The target is a DUF1659 domain-containing protein from Staphylococcus: MNIHQITLILTQTSITPEGKTTKNSRRFTQLKPTATREELKAFSNAIQALTGEQYDTIEVLTSEYIQ

The starting binder is an antibody Fv: VH: EVQLVESGGGLVQPGGSLRLSCAASGFTFSDYWMNWVRQAPGKGLEWVGEIRSEANSYTTHYAESVKGRFTISRDDSKNSLYLQMNSLKTEDTAVYYCARLGSTSPYTYYLGDTGGPWGQGTTVTVSS VL: DIVMTQTPLSLSVTPGQPASISCKSSQSLERDYGFQGLNWVLQKPGQSPQRLIYEASDRASGVPDRFSGSGSGTDFTLKISRVEAEDVGVYYCMQDYSLTTFGQGTKLEIK

This is the structural model for those sequences.
């Protein structure tokens, strides 16, 4: 099975004044499966610049055609 | 200010048991896979085992040299990692380090340095 | 188990000169999208280990830019462009592709 597309999940982890951990995520679907590590880092940096957020993780999820 | 502090080392006889503890602070302990790494006198680093997060069912893996004798556990409410060592052998003599090596999921890729620090180590001596 | 082989096992370097350490793995450490499950760790005399390089080439926080990592797949290199006295210690490559395995270590000394 070939990978059809990828989904990126960029997550910012924060601690509230009460000490509770919270996570805030942005999801980007329908991306090319041929992305490179450098492209993924550059993408995250661009989104940080546009949103003012600071992401600590990226999850890369793949979708496959099942035939 | 991520910190890991090991304790519980000491002198034991072959065949004995010992339990090591590691107190964690300065990060969300429950999110991370945690590791024990040891170093015999004058030797290199040897991975002992890992325990994964609750999201990964607290799965454990061990080096072949300790499998069946050592058990890793964690208590996320106390930010603590443990190593129960049974049937100790003289070749288990080492400094034992608690380590955050950076992993949280097989599907997560990191955009920055998520590993470290290592603890200061606690010494276990197995000798008659 | 993935076997990690370092060369050389010992280096003696004049201060200000470069140093290079090779690490070979028994199987590829390359993940999807070009991520590499290869790290470099330094243990200075009398100290706990500290991470220098993650993802084969990215410097850990606070690591000077004279340290650089390169390589992919099965062949990796750590370079120190100008060795300083505080660089003495034992350097380990460490794979985290499948469980964790260390190389034998490379002891760096100053001539």
């Amino acid at each position: 099975m070939n990978i059809h597309q990828i989904t990126l999940i960029l997550t910012q982890t924060s601690i509230t004044p009460e000490g509770k951990t919270t996570k805030n995520s942005r999801r980007f679907t329908q991306l090319k499966p041929t992305a490179t590590r450098e492209e993924l880092k550059a993408f995250s940096n661009a989104i940080q610049a546009l949103t003012g957020e600071q992401y600590d993780t990226i999850e890369v999820l793949t979708s496959e055609y099942i035939q | 200010e991520v910190q890991l502090v090991e304790s519980g080392g000491g002198l034991v006889q072959p065949g004995g048991s010992l339990r090591l503890s590691c107190a964690a602070s300065g990060f969300t302990f429950s999110d991370y896979w945690m590791n024990w790494v040891r170093q015999a006198p004058g030797k290199g680093l040897e991975w002992v085992g890992e325990i994964r997060s609750e999201a990964n069912s607290y799965t454990t893996h061990y080096a072949e040299s300790v499998k069946g004798r050592f058990t890793i556990s964690r208590d996320d409410s106390k930010n603590s990692l443990y190593l129960q060592m049974n049937s100790l052998k003289t070749e288990d003599t080492a400094v034992y380090y608690c380590a955050r090596l950076g992993s949280t999921s097989p599907y997560t890729y990191y955009l920055g340095d998520t590993g470290g620090p290592w603890g200061q180590g606690t010494t276990v001596t197995v000798s008659s | 188990d993935i076997v990690m082989t370092q060369t050389p096992l010992s280096l003696s370097v004049t201060p200000g000169q470069p140093a290079s350490i090779s690490c070979k793995s028994s199987q590829s450490l390359e993940r999807d999208y070009g991520f590499q499950g290869l790290n470099w760790v330094l243990q200075k005399p009398g100290q706990s280990p500290q991470r220098l390089i993650y993802e084969a080439s990215d410097r850990a926080s606070g690591v000077p830019d004279r340290f650089s990592g390169s390589g992919s797949g099965t062949d990796f290199t750590l370079k120190i462009s100008r060795v300083e006295a505080e660089d003495v210690g034992v350097y380990y490559c460490m794979q985290d592709y499948s469980l964790t395995t260390f190389g034998q270590g490379t002891k760096l000394e100053i001539k």

Antibody residues carry H: or L: for the heavy or light chain and are numbered sequentially along each; target residues have no prefix. Every structure and outcome here is predicted by computation, not measured.

The site joins a strand and a helix. Along the strand, CDR-H3 lays H:Thr108, H:Tyr109 and H:Tyr110 against Thr57 through Val60, with a backbone hydrogen bond from H:Tyr109 to Ile58. H:Leu111 lies between Ile58 and the helix's Lys41. In CDR-L1, L:Tyr33 and L:Phe35 cover Leu40. In CDR-L2, L:Glu55 forms a salt bridge with Arg37, and L:Asp58 with both Arg37 and Lys41. Each mutant is compared with the baseline, the best design so far.

What does H:Y107N + H:Y109F do? Predicted affinity is about level, so the baseline stays. Position 107 only grazes the strand either way. H:Phe109 still rests on Val60, and its backbone bond moves there from Ile58, suggesting that the tyrosine hydroxyl is dispensable.

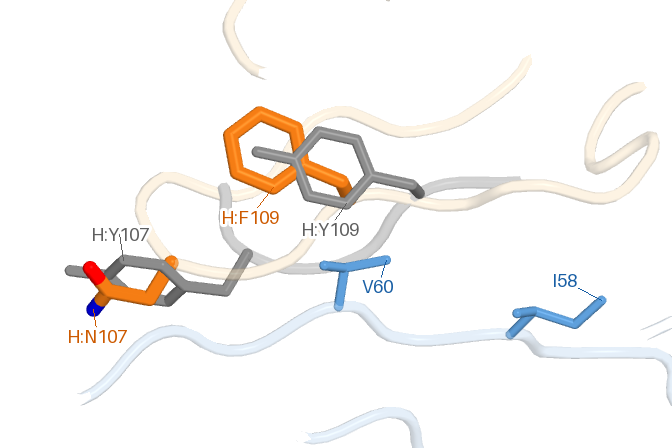
H:Y107N + H:Y109F beside Ile58 and Val60, with old side chains gray, new ones orange and target residues blue. In every panel, a dashed line is a polar contact in that particular model; the text follows the consensus of the predictions, so the two can differ.

How does H:T28S + H:Y109E + H:Y110F + H:L111I fare? It scores below the baseline. H:Thr28 in CDR-H1 only brushes Thr21, whereas the other three original residues hold the strand. The mutant has no reliable pose, but putting a charge against nonpolar Val60 is a plausible cost.

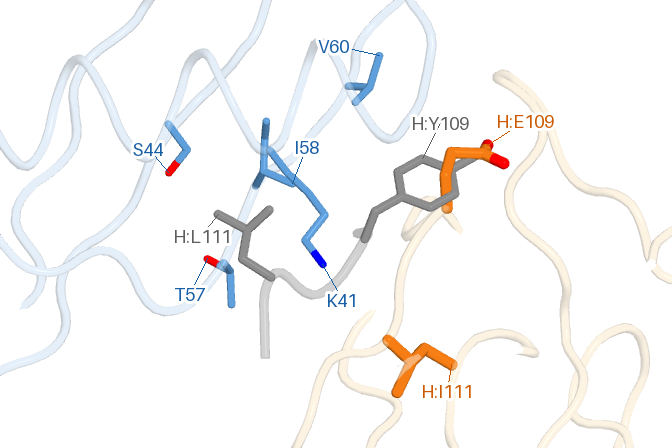
H:Y109E + H:L111I overlaid on the baseline pose, near Lys41, Ile58 and Val60.

And H:L111F alone? Predicted affinity decreases. Leucine fits against Lys41 and Ile58, and a rigid, larger ring may suit that space less well, though its own contacts are uncertain.

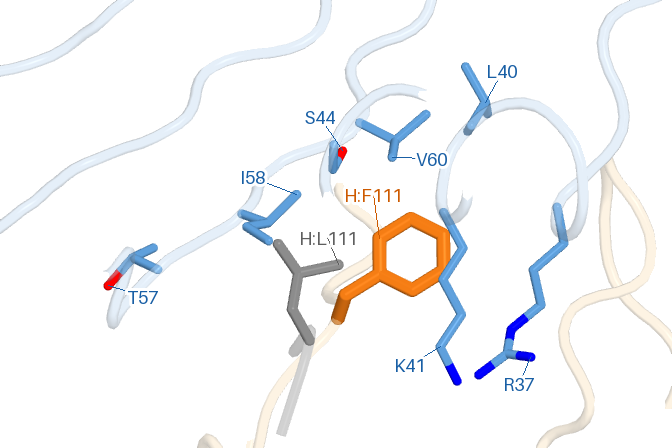
H:L111F among Leu40, Lys41 and Ile58.

What comes of two tryptophans, H:Y109W + L:Y33W? This is a poorer predicted binder. Both tyrosines touch Val60, and L:Tyr33 also meets Ile6 and Leu40. Bigger rings might crowd this shared patch, but the mutant cannot be placed with confidence.

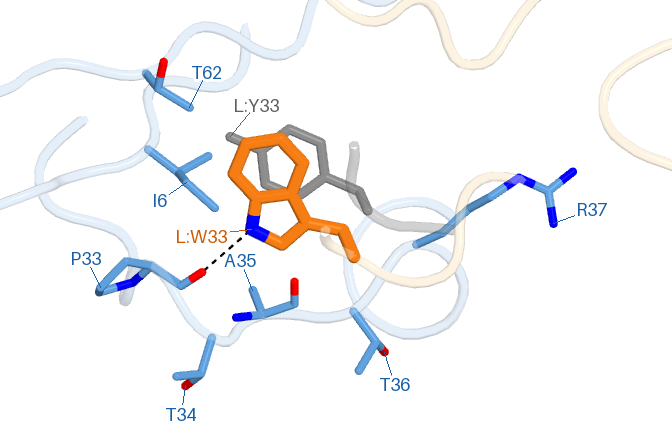
L:Y33W near Ile6, Ala35 and Arg37.

Where does H:Y109N + L:F35R land? It falls below the baseline, with no dependable pose. The edits remove rings from Val60 and Leu40 and may bring a positive charge beside Arg37; either could hurt.

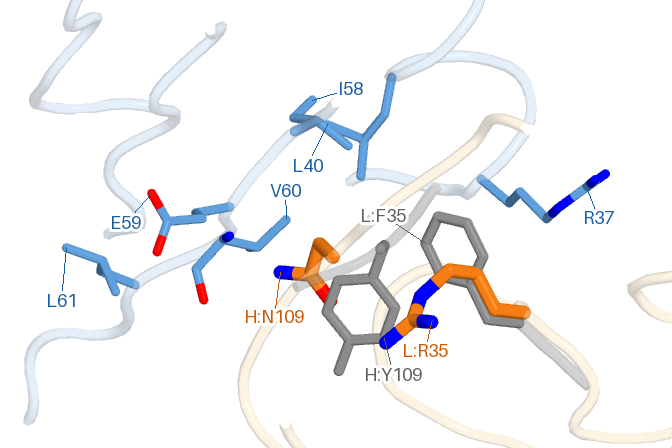
H:Y109N + L:F35R overlaid on the baseline pose, near Arg37, Leu40 and Val60.

What about H:L111N + L:G34L + L:F35Y + L:D58E? Predicted affinity drops. All four positions face Arg37 or Lys41 in the baseline, so packing and salt bridges are altered together. Without a trustworthy new pose, the cause stays open.

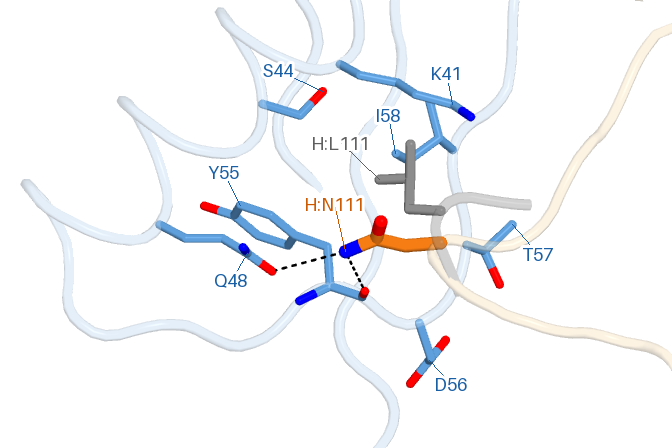
H:L111N near Lys41, Ser44 and Ile58.

How does H:Y109L + H:L111H compare? It is a poorer predicted binder whose placement is unclear. Losing the ring on Val60 could matter, as could setting a polar histidine against Ile58.

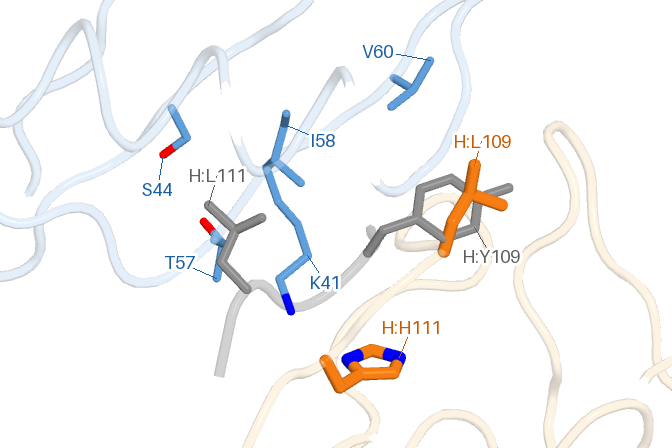
H:Y109L + H:L111H overlaid on the baseline pose, near Lys41, Ile58 and Val60.

What follows from H:Y109F + H:Y110H? The mutant roughly ties with the baseline and is not kept. H:Phe109 again bonds to the Val60 backbone, while position 110 trades Thr57 for Glu59. Both substitutions appear tolerable.

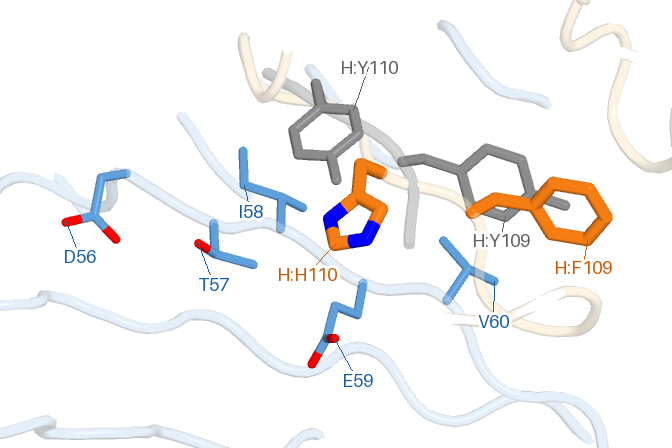
H:Y109F + H:Y110H along Thr57, Glu59 and Val60.

What happens when H:G112N adds a side chain to CDR-H3? Predicted affinity increases, and this becomes the baseline. Glycine makes no lasting contact, but asparagine hydrogen-bonds to the backbone of Asp56 and Ile58 and lies against Thr57 and Ile58. Its amide can both donate and accept hydrogen bonds, which probably suits an exposed strand. L:Phe35 also gains contact with Val60.

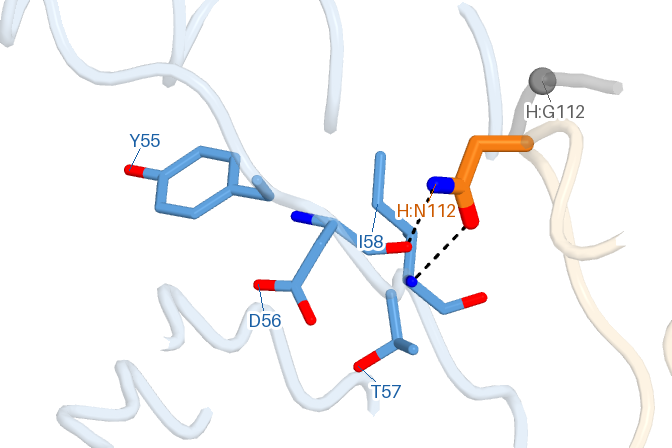
H:G112N beside Asp56, Thr57 and Ile58.

What does H:T28A + H:Y107N bring? It scores above the baseline, and both edits carry forward. Their own contacts hardly explain why: position 28 stops brushing Lys23, and position 107 stops brushing Val60. Elsewhere, H:Thr114 gains Thr57, and L:Tyr33 exchanges its hydrogen bond to Arg37 for one to the Ala35 backbone, so the effect may be indirect.

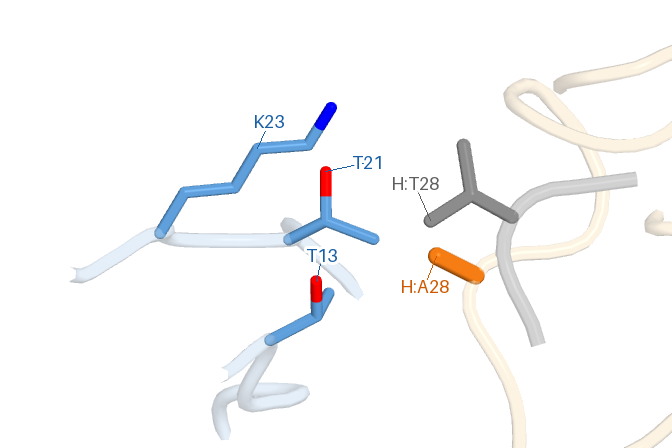
H:T28A near Thr13, Thr21 and Lys23.

How about H:Y109Q + H:L111W? Predicted affinity decreases sharply, and no reliable pose emerges. In this baseline, H:Tyr109 bonds to the Val60 backbone, and H:Leu111 nestles among Arg37, Leu40, Lys41, Ile58 and Val60. Tryptophan may overfill that space, although glutamine could share the blame.

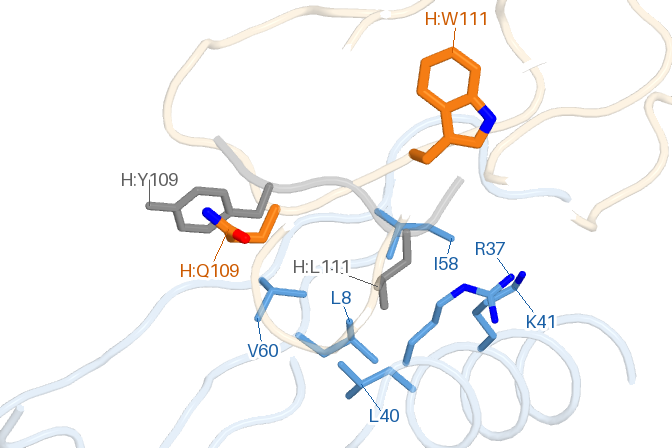
H:Y109Q + H:L111W among Leu40, Lys41, Ile58 and Val60.

Where does H:D31M + H:Y110F + H:T114N + L:E55Y lead? It gives a better predicted binder, and all four edits are kept. In CDR-H1, H:Met31 replaces a salt bridge to Lys23 with packing against Thr21 and Lys23. Position 110 moves from Glu59 to Thr57, position 114 leaves Thr57 to graze Asp56, and L:Tyr55 only skims Arg37, as the glutamate does by this stage.

The pose also shifts. H:Ala28 settles on Thr21, and H:Asn107 hydrogen-bonds to Glu59 and takes over the Val60 backbone bond from H:Tyr109, while H:Thr108 loses Glu59 and H:Leu111 loses Arg37. No single edit can claim the gain.

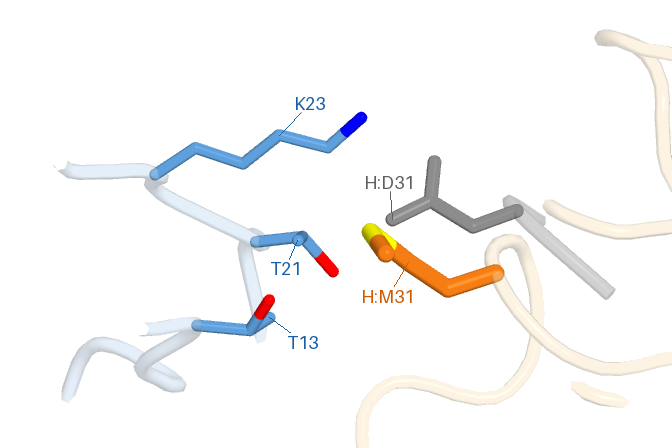
H:D31M near Thr13, Thr21 and Lys23.

What is the effect of H:M31D + H:F110Y + H:N112G + L:T100I? The mutant scores far below the baseline. H:Asp31 restores the Lys23 salt bridge, position 110 stays on Thr57, and position 100 in CDR-L3 has no steady contact either way. H:Gly112 loses asparagine's hydrogen bond, now to the Tyr55 backbone. Given the earlier result for H:G112N alone, that loss is the likeliest contributor.

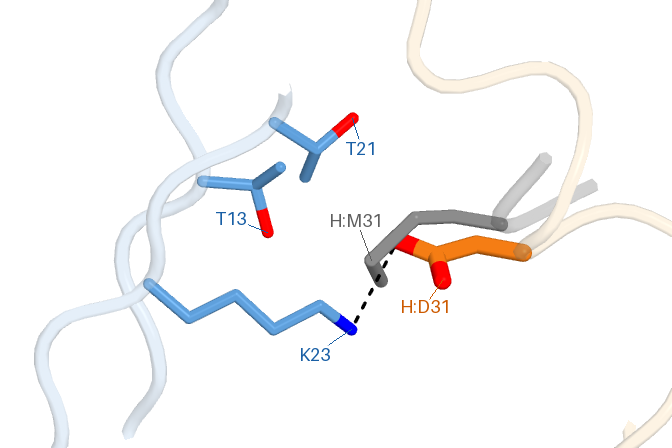
H:M31D near Thr13, Thr21 and Lys23.

How does H:S30T + L:S57W turn out? Predicted affinity is essentially unchanged, and neither edit is kept. H:Thr30 grazes Thr21 just as serine does. L:Trp57 in CDR-L2 turns a faint touch on Arg37 into packing, a reminder that more contact need not improve a prediction.

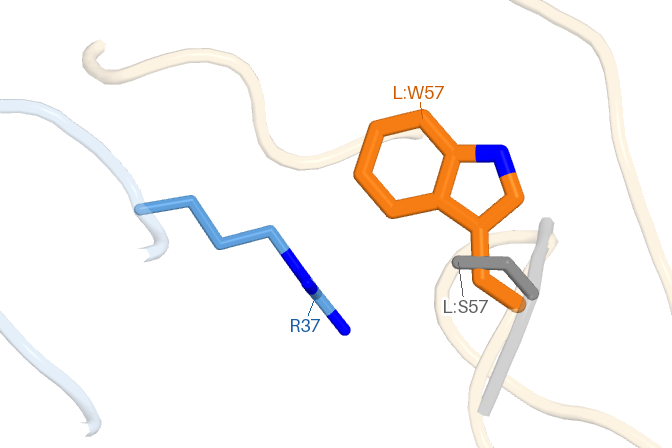
L:S57W beside Arg37.

What do the branched side chains of H:T108V + H:F110I do? Predicted affinity increases, and both join the baseline. H:Val108 keeps threonine's contact with Thr57 and adds Glu59, while H:Ile110 only brushes Asp56 and Thr57, giving up the ring's packing. H:Ala28 gains Thr13. Valine may suit the nonpolar parts of the strand's side chains, but the two edits are not tested separately.

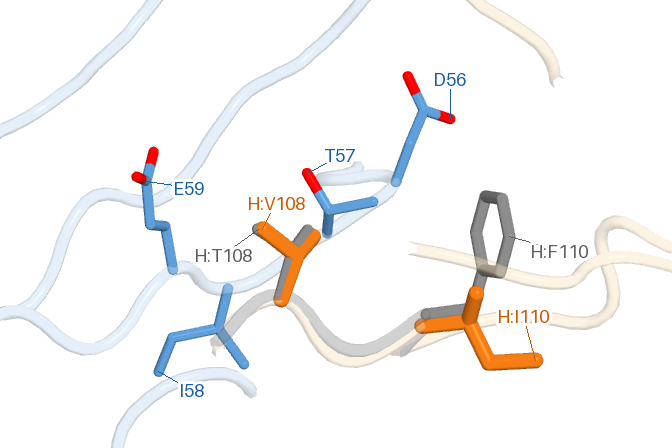
H:T108V + H:F110I along Asp56, Thr57 and Glu59.

And H:L111I by itself? It scores about even with the baseline, which stays. Isoleucine keeps leucine's backbone bond to Asp56 and its packing against Ser44 and Asp56 through Ile58, but loses Tyr55, while H:Ala28 loses Thr13. An aliphatic side chain of the same size seems acceptable here.

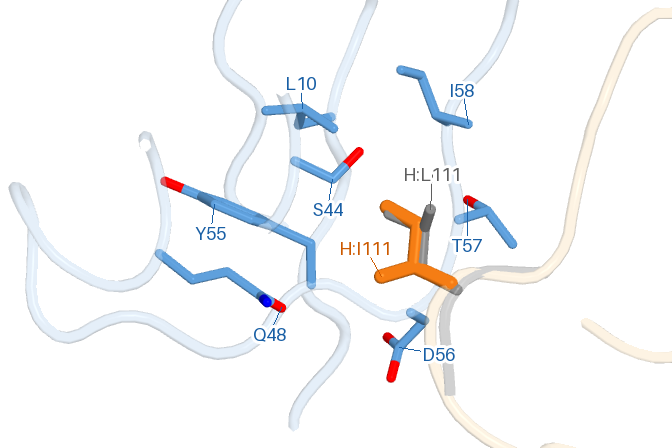
H:L111I near Ser44, Tyr55, Asp56 and Ile58.

The best design carries H:T28A + H:D31M + H:Y107N + H:T108V + H:Y110I + H:G112N + H:T114N + L:E55Y. It is a far better predicted binder than the start, with a confidently modelled interface: VH: EVQLVESGGGLVQPGGSLRLSCAASGFAFSMYWMNWVRQAPGKGLEWVGEIRSEANSYTTHYAESVKGRFTISRDDSKNSLYLQMNSLKTEDTAVYYCARLGSTSPNVYILNDNGGPWGQGTTVTVSS VL: DIVMTQTPLSLSVTPGQPASISCKSSQSLERDYGFQGLNWVLQKPGQSPQRLIYYASDRASGVPDRFSGSGSGTDFTLKISRVEAEDVGVYYCMQDYSLTTFGQGTKLEIK

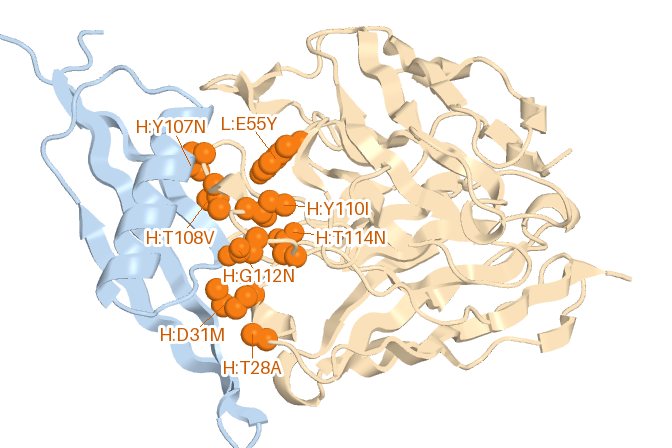
The final complex, with the target pale blue, the binder pale orange and side chains that differ from the start as orange spheres.

The predictions favor a CDR-H3 that follows the target from Tyr55 to Val60, hydrogen-bonding to its backbone through H:Asn107, H:Tyr109, H:Leu111 and H:Asn112. Asparagine at 112 has the clearest support. Position 111 suits leucine or isoleucine, and 109 suits tyrosine or phenylalanine, while 110 accepts varied side chains. H:Val108 on the strand, and H:Ala28 and H:Met31 near Thr21 and Lys23, supply nonpolar packing, though each is favored only in combination. At the helix, the favored designs retain aromatic L:Tyr33 and L:Phe35 over Leu40, and acidic L:Asp58 against Arg37 and Lys41.

The predictions argue against glycine at heavy-chain position 112 and phenylalanine at 111. With less certainty, because the edits come in groups, they also disfavor other rings or polar side chains at 111, tryptophan or nonaromatic residues at 109, and replacing those three light-chain residues on the helix.